Engineer: The target is RNA polymerase factor sigma-70 from Clostridium.

Target sequence: MKYEFKPEHIVDKHPQRTIDANDPLLEKINLEQLLTKAKSKNKRAIGEICRRFDGMIVNLAVSFYIEGYTIEDVIQEGRLSLIKAIYKYDMKSKYHFPAYAAAAIKKNFYSRIRGSVKKYGSCSLYSVNDMGGQLIDMIESEEDIEEEFIKRQQSTKLWRALGKLSKKERYIIIWYYIWERGLKEYAAKQNMSYRTAAVRKKRALDHLRNIMDSP

Starting binder: MDVYEAYMAPFDEDSWEDALDAFLEEVGGEISDPEEIEKHRESFFELLNVAGYDVDREEFEREFKERLEEAQQ

The predicted pose of the binder on its target:
Amino acid sequence: MKYEFKPEHIVDKHPQRTIDANDPLLEKINLEQLLTKAKSKNKRAIGEICRRFDGMIVNLAVSFYIEGYTIEDVIQEGRLSLIKAIYKYDMKSKYHFPAYAAAAIKKNFYSRIRGSVKKYGSCSLYSVNDMGGQLIDMIESEEDIEEEFIKRQQSTKLWRALGKLSKKERYIIIWYYIWERGLKEYAAKQNMSYRTAAVRKKRALDHLRNIMDSP
Amino acid sequence: MDVYEAYMAPFDEDSWEDALDAFLEEVGGEISDPEEIEKHRESFFELLNVAGYDVDREEFEREFKERLEEAQQ
């Protein structure tokens, strides 16, 4: 067995978030060079590609509610799909890798939805989009919303609310509350001050609460 | 910066027009030859549609051309 990942890390919470701090070349090399390394099973190159594509994975995952799955499960499926796309991508393709990868990830998610519908007899993804009574019944307080988000991360109501946030808002919520990653690291990745990141996080959480409290 | 990082714009912006603006600004900082930038047009269009924007091809090609011409002039 040639896998470098340990079983405890299958959840992919920190797949390659620890980059060799003493190897700045990976942060600076272009995607084509990075893909060449990753196709040769270089785990650090694979991790760097996954880090760069985090936003794509999050955005696609939020769009694909799958009954029986948490948002974390779907994000993990997206990362696995990205890794498979790295190995399958033809470097001579007329389509650049980001477009190929996005299509591959989306196709995998759609296949999962189709399988879920067959298994459960119906898909409730779009039929529970009634904003009025169901949202009111599910929203109780700001403190309850934060605890449910942190502890459960599995609420169907929360998943739909994440889909209504702007892309930047949902990314910082996923980063901070689901991935449990620090705001200093977020600020560095996004090229902004810690103070700006804190304001963005607070505004995103306030917006999420408004969505979950709305009739 | 790596031109392919500009491809994340559809997943960072909330409109396809803003994503296109961000894409061309980033790519224009790395590539000066309009013909080389044009090679990214089809891939970026496909990416917009995968991201869920459902963009009309004719409108996209017109807006791409106009923005590219403005950046080169």

Analyst: All structures and binding changes here are computed by a prediction model, not measured.

Engineer: The first step is D12P and L47P. Binder D12 grazes target K167 and K168, and L47 packs on target P98 and A99. What happens?

Analyst: The variant scores far below the starting design, with no reliable pose. Both prolines fall in helices, which they probably disrupt.

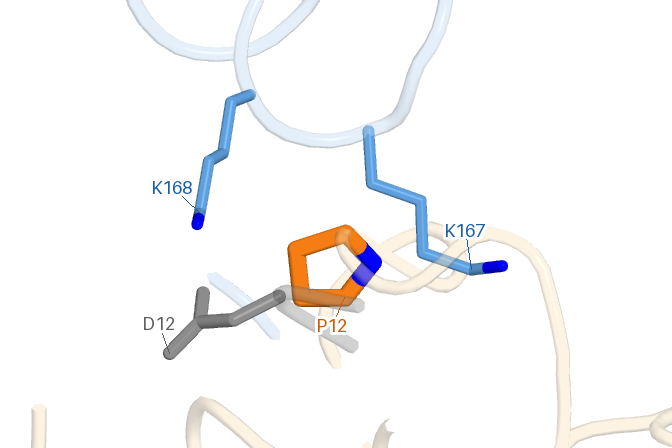
D12P overlaid on the earlier pose near target K167 and K168, with the old side chain gray, the new one orange and target residues blue. The close-ups each come from a single predicted structure, whose polar contacts are dashed; the description keeps to bonds found in a majority of the models.

Engineer: What about F11L, S43A and N49W? F11 rests on target M56, N59 and L60, S43 hydrogen-bonds to the target's H96 backbone, and N49 brushes its K106.

Analyst: A large predicted loss, again without a dependable placement. Alanine lacks serine's hydrogen-bonding hydroxyl, which may matter, but any of the three could be responsible.

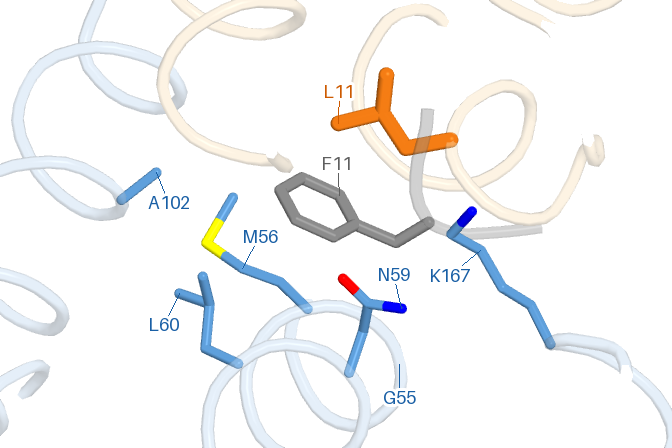
F11L overlaid on the earlier pose near target M56, N59 and L60.

Engineer: And M8L with E13S? M8 lies against target F53 and M56, while E13 bonds to target K167 through its backbone and salt-bridges K168.

Analyst: This pair comes out ahead in the prediction and becomes the baseline. L8 keeps both hydrophobic partners, S13 only skims K167, and binder K39 gains contacts with target S93, K94 and Y95. The salt bridge seems dispensable, though neither edit can be credited alone.

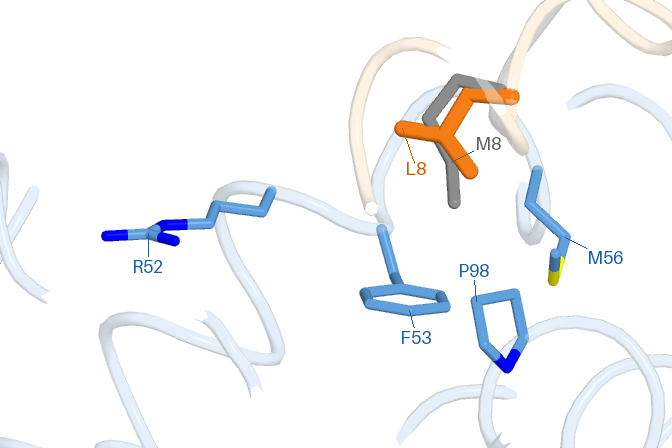
M8L beside target R52, F53 and M56.

Engineer: Next, E42Q and S43V. E42 hardly reaches target Y95, and S43 holds the target's H96 backbone.

Analyst: It underperforms badly in silico. Q42 has no stable partner, V43 merely grazes target A99, and binder K39 lets go of target S93 and Y95. Removing the hydroxyl plausibly loosens helix 3 from this target loop.

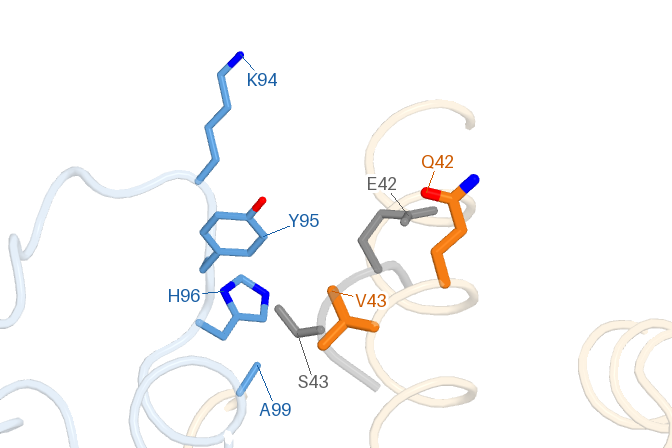
S43V and E42Q near target Y95, H96 and A99.

Engineer: How do P10V, F11D and D12N fare? P10 and D12 lightly touch target K167, D12 also K168, and F11 covers target M56 and L60, with a backbone bond to N59.

Analyst: They are superior by the score, so all three carry forward. V10's backbone bonds to target K167, D11 packs on target G55 and M56 and bonds to the M56 backbone, and N12 meets target K168. Together they may seat the end of helix 1 better.

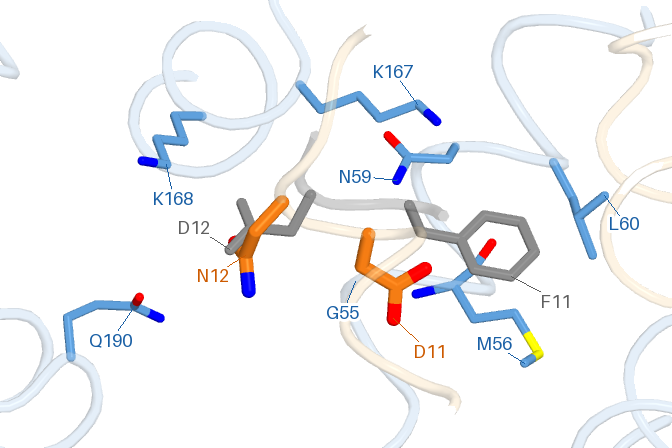
F11D and D12N among target G55, M56, K167 and K168.

Engineer: Now Y4W, E17G and Y53W. Y4 contacts target L31, H96 and P98, E17 has no lasting partner, and Y53 hydrogen-bonds to target K167.

Analyst: The prediction is about level, and the baseline stays. W4 adds target E32, L35, Y89, M91 and F97 and bonds to H96, while W53 packs on target K167. The larger ring seems to fit, but the extra contacts bring no net benefit.

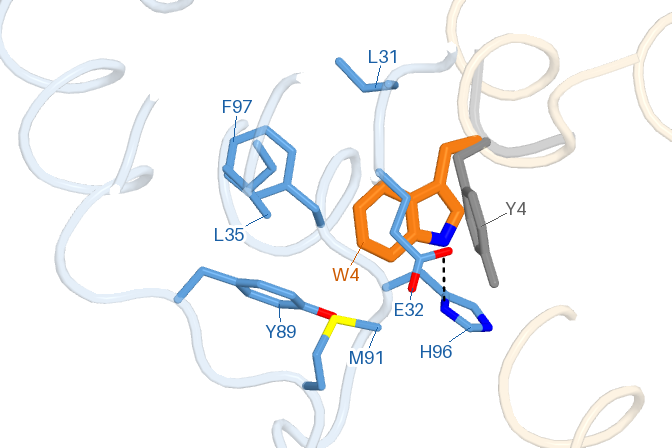
Y4W among target L31, L35, Y89, M91, H96 and F97.

Engineer: What of N12F and E46F? N12 sits against target K168, and E46 against target Y95 and A99.

Analyst: The pair comes out far behind. F46 extends to target A103, but F12 finds no consistent partner and binder D11 loses target G55 and M56. A shift at the end of helix 1 may be the cost.

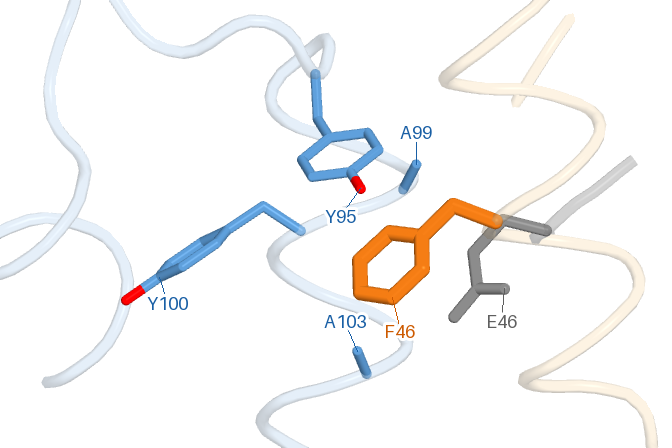
E46F beside target Y95, A99 and A103.

Engineer: Then D2V, D11S and V50I? D2 packs on target N30 and bonds to the L31 backbone, D11 holds target G55 and M56, and V50 nestles against target A102, A103 and K106.

Analyst: A steep predicted loss, with no trustworthy pose. Three separate contact points change together, so the cause is unresolved.

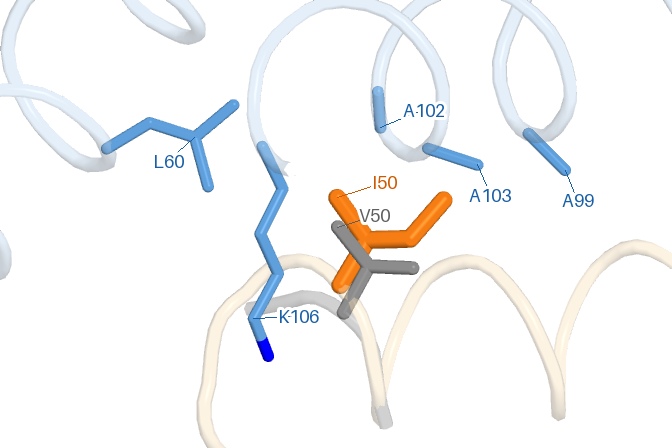
V50I overlaid on the earlier pose near target A102, A103 and K106.

Engineer: Consider Y7E, S43D and E46D. Y7 packs on target H96 and P98, S43 on target Y95 and H96, and E46 on target Y95 and A99.

Analyst: This scores far below the baseline and cannot be placed confidently. Trading a ring and a hydroxyl for carboxylates probably crowds negative charge onto a largely uncharged patch.

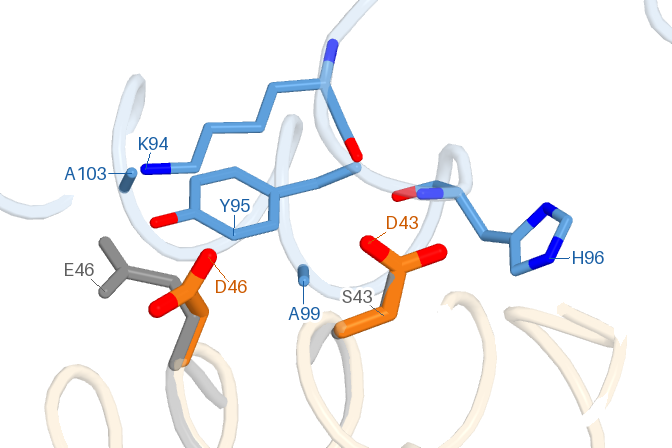
S43D and E46D overlaid on the earlier pose near target Y95, H96 and A99.

Engineer: And Y4F, D11K and V50K? Y4 touches target L31, H96 and P98, D11 target G55 and M56, and V50 target A102, A103 and K106.

Analyst: Far inferior by the score, with no settled pose. The new lysines might be repelled by target K106 and K167, though their effect cannot be separated from Y4F.

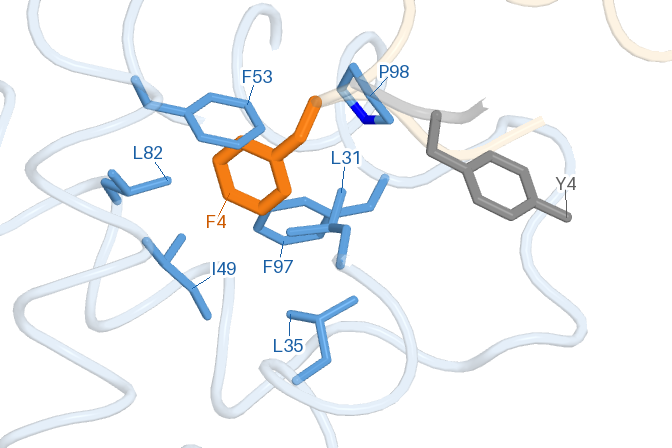
Y4F overlaid on the earlier pose near target L31, F97 and P98.

Engineer: What about D2Q, L8M and V50E? D2 holds target N30 and L31, L8 packs on target R52 and F53, and V50 lies by the target's two alanines and K106.

Analyst: The set underperforms by a wide margin, even though E50 forms a salt bridge with target K106. Q2 keeps only N30, M8 only F53, and binder E5 loses its salt bridge to target R52. A looser helix 1 may outweigh the new charge pair.

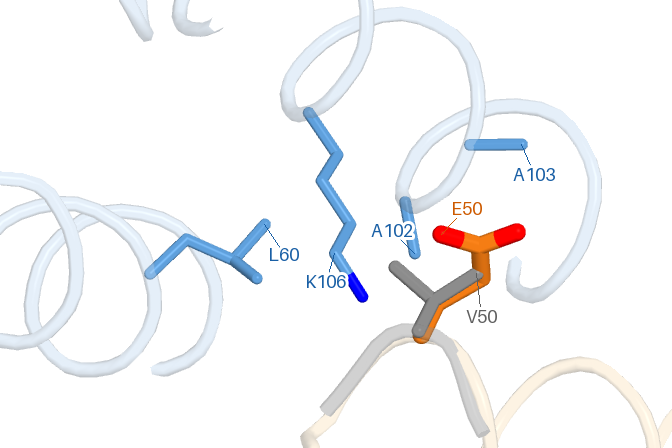
V50E beside target A102, A103 and K106.

Engineer: Next come D2H, L8I and S13W. D2 and L8 have those same partners, and S13's backbone bonds to target K167.

Analyst: They come out behind. I8 retains target R52 and F53, but H2 loses target L31, W13 makes no lasting contact, and binder D11 leaves target G55 and M56. Both ends of helix 1 appear less well anchored.

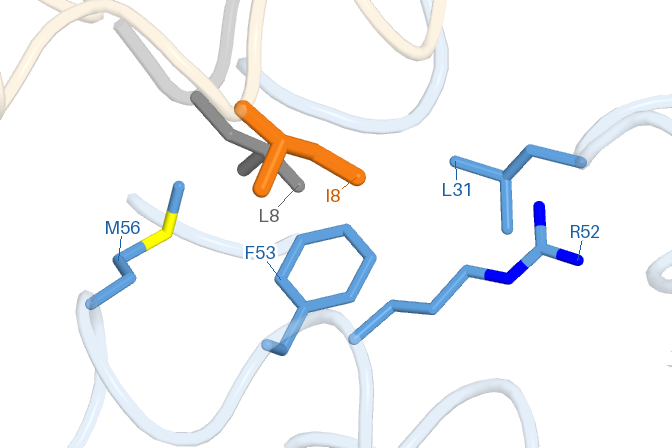
L8I near target R52, F53 and M56.

Engineer: How about L8S, D11V and H40S? L8 meets target R52 and F53, D11 target G55 and M56, and H40 target H96.

Analyst: A large predicted loss. S8 loses steady contact, S40 scarcely reaches H96, and V11 stays on M56 without bonding to its backbone. The serines are probably too short to replace the lost packing.

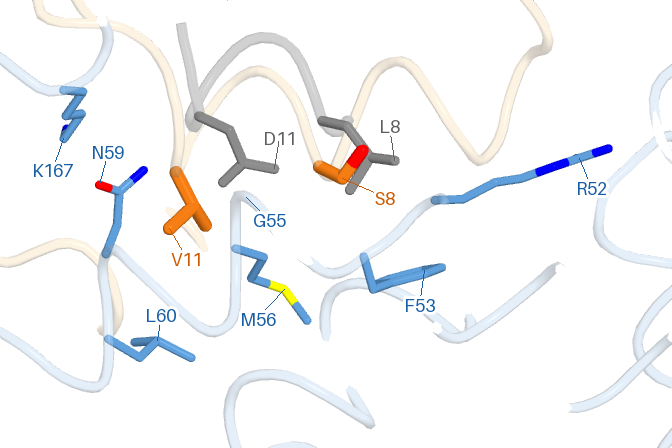
D11V and L8S near target R52, F53, G55 and M56.

Engineer: Now N12F and E46F with Y53F. N12 contacts target K168, E46 target Y95 and A99, and binder Y53 hydrogen-bonds to target K167.

Analyst: This outperforms the baseline in silico and replaces it. F12 packs on target K168 and Y171, F46 covers target Y95, A99 and A103, and binder F53 only brushes K167. The first two edits alone fell far behind, so Y53F makes the difference in this combination. Removing its hydrogen bond may let the neighborhood of K167 rearrange to admit F12.

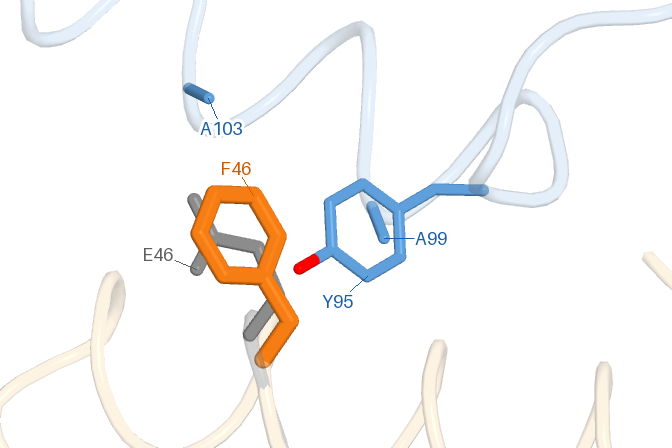
E46F against target Y95, A99 and A103.

Engineer: What do Y4W, D11F and N49E do? Y4 now touches target L31, E32 and H96, D11 holds target G55, M56 and N59, and N49 grazes target K106.

Analyst: They roughly tie in the prediction, so the baseline stands. W4 again spreads across the target, F11 packs on target M56 and L60, and E49 remains peripheral. Binder L8 loses target R52 and V10 loses target K167, which may offset the added packing.

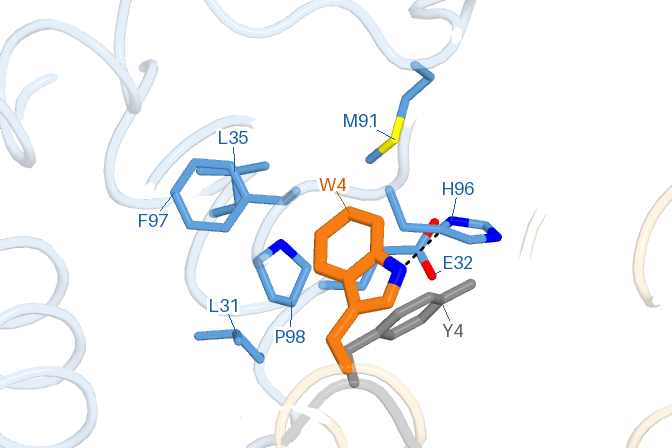
Y4W among target L31, E32, L35, H96 and F97.

Engineer: And just Y4W and D11F, with Y4 still on target L31, E32 and H96, and D11 on target G55, M56 and N59?

Analyst: No clear predicted change, and neither is kept. Both rings make the same contacts as in the previous step, suggesting N49E contributed little.

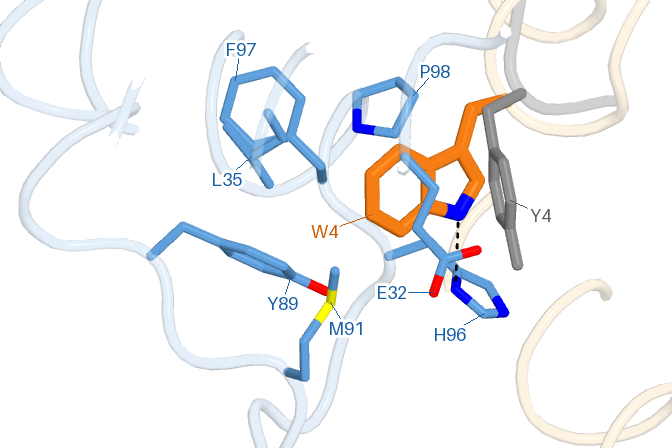
Y4W beside target E32, Y89, M91, H96 and F97.

Engineer: What about Y4W, E5D and A9S? Y4 has those same partners, E5 packs on and salt-bridges target R52, and A9 has no stable contact.

Analyst: The variant scores below the baseline. W4 packs broadly and S9 skims target K167. D5 keeps the salt bridge but loses the packing, and binder D11 slips off target G55 and M56. Since Y4W appeared in level variants, E5D or A9S is the likelier cause.

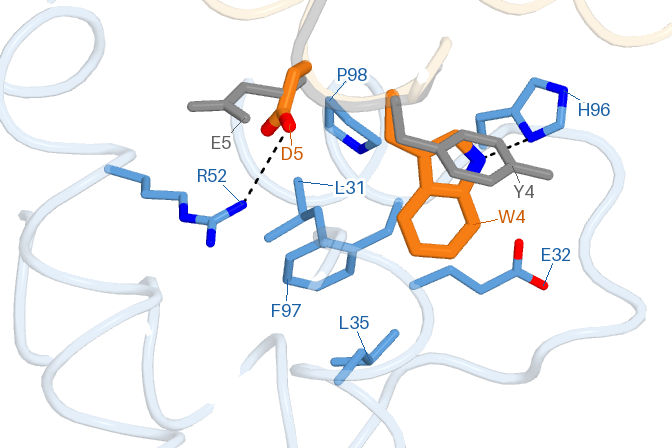
Y4W and E5D near target L31, R52 and H96.

Engineer: Which design is best overall?

Analyst: The one completed by N12F, E46F and Y53F, which also carries L8, V10, D11 and S13. It scores far above the start, with a confident predicted interface.

Final binder: MDVYEAYLAVDFSDSWEDALDAFLEEVGGEISDPEEIEKHRESFFFLLNVAGFDVDREEFEREFKERLEEAQQ

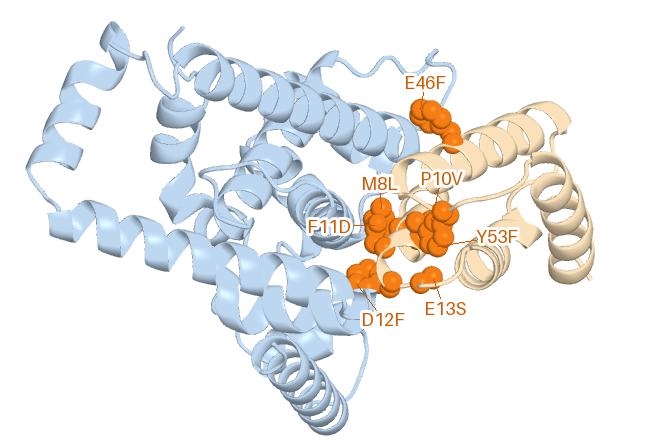
The final complex, with the target pale blue, the binder pale orange and side chains that differ from the start as orange spheres.

Engineer: What does this target want from a binder?

Analyst: The predictions favor acidic D2 and E5 by target R52, aromatic rings at binder positions 4 and 7 by target H96, and leucine at 8 against target F53. Aspartate at 11 suits the target's M56 backbone, though phenylalanine holds level alongside W4. The backbones of binder V10, S13 and D14 hold target K167.

On helix 3, they favor K39, H40 and a small hydrogen-bonding S43 along the target loop around H96, with hydrophobic F46, L47 and V50 over target A99, A102 and A103. Phenylalanines at 12 and 46 give a predicted gain only with Y53F.

Avoid new helical prolines, extra acids by target H96, shrinking L8, and replacing D2, S43 or V50. Those warnings come from combined edits, so individual blame is uncertain.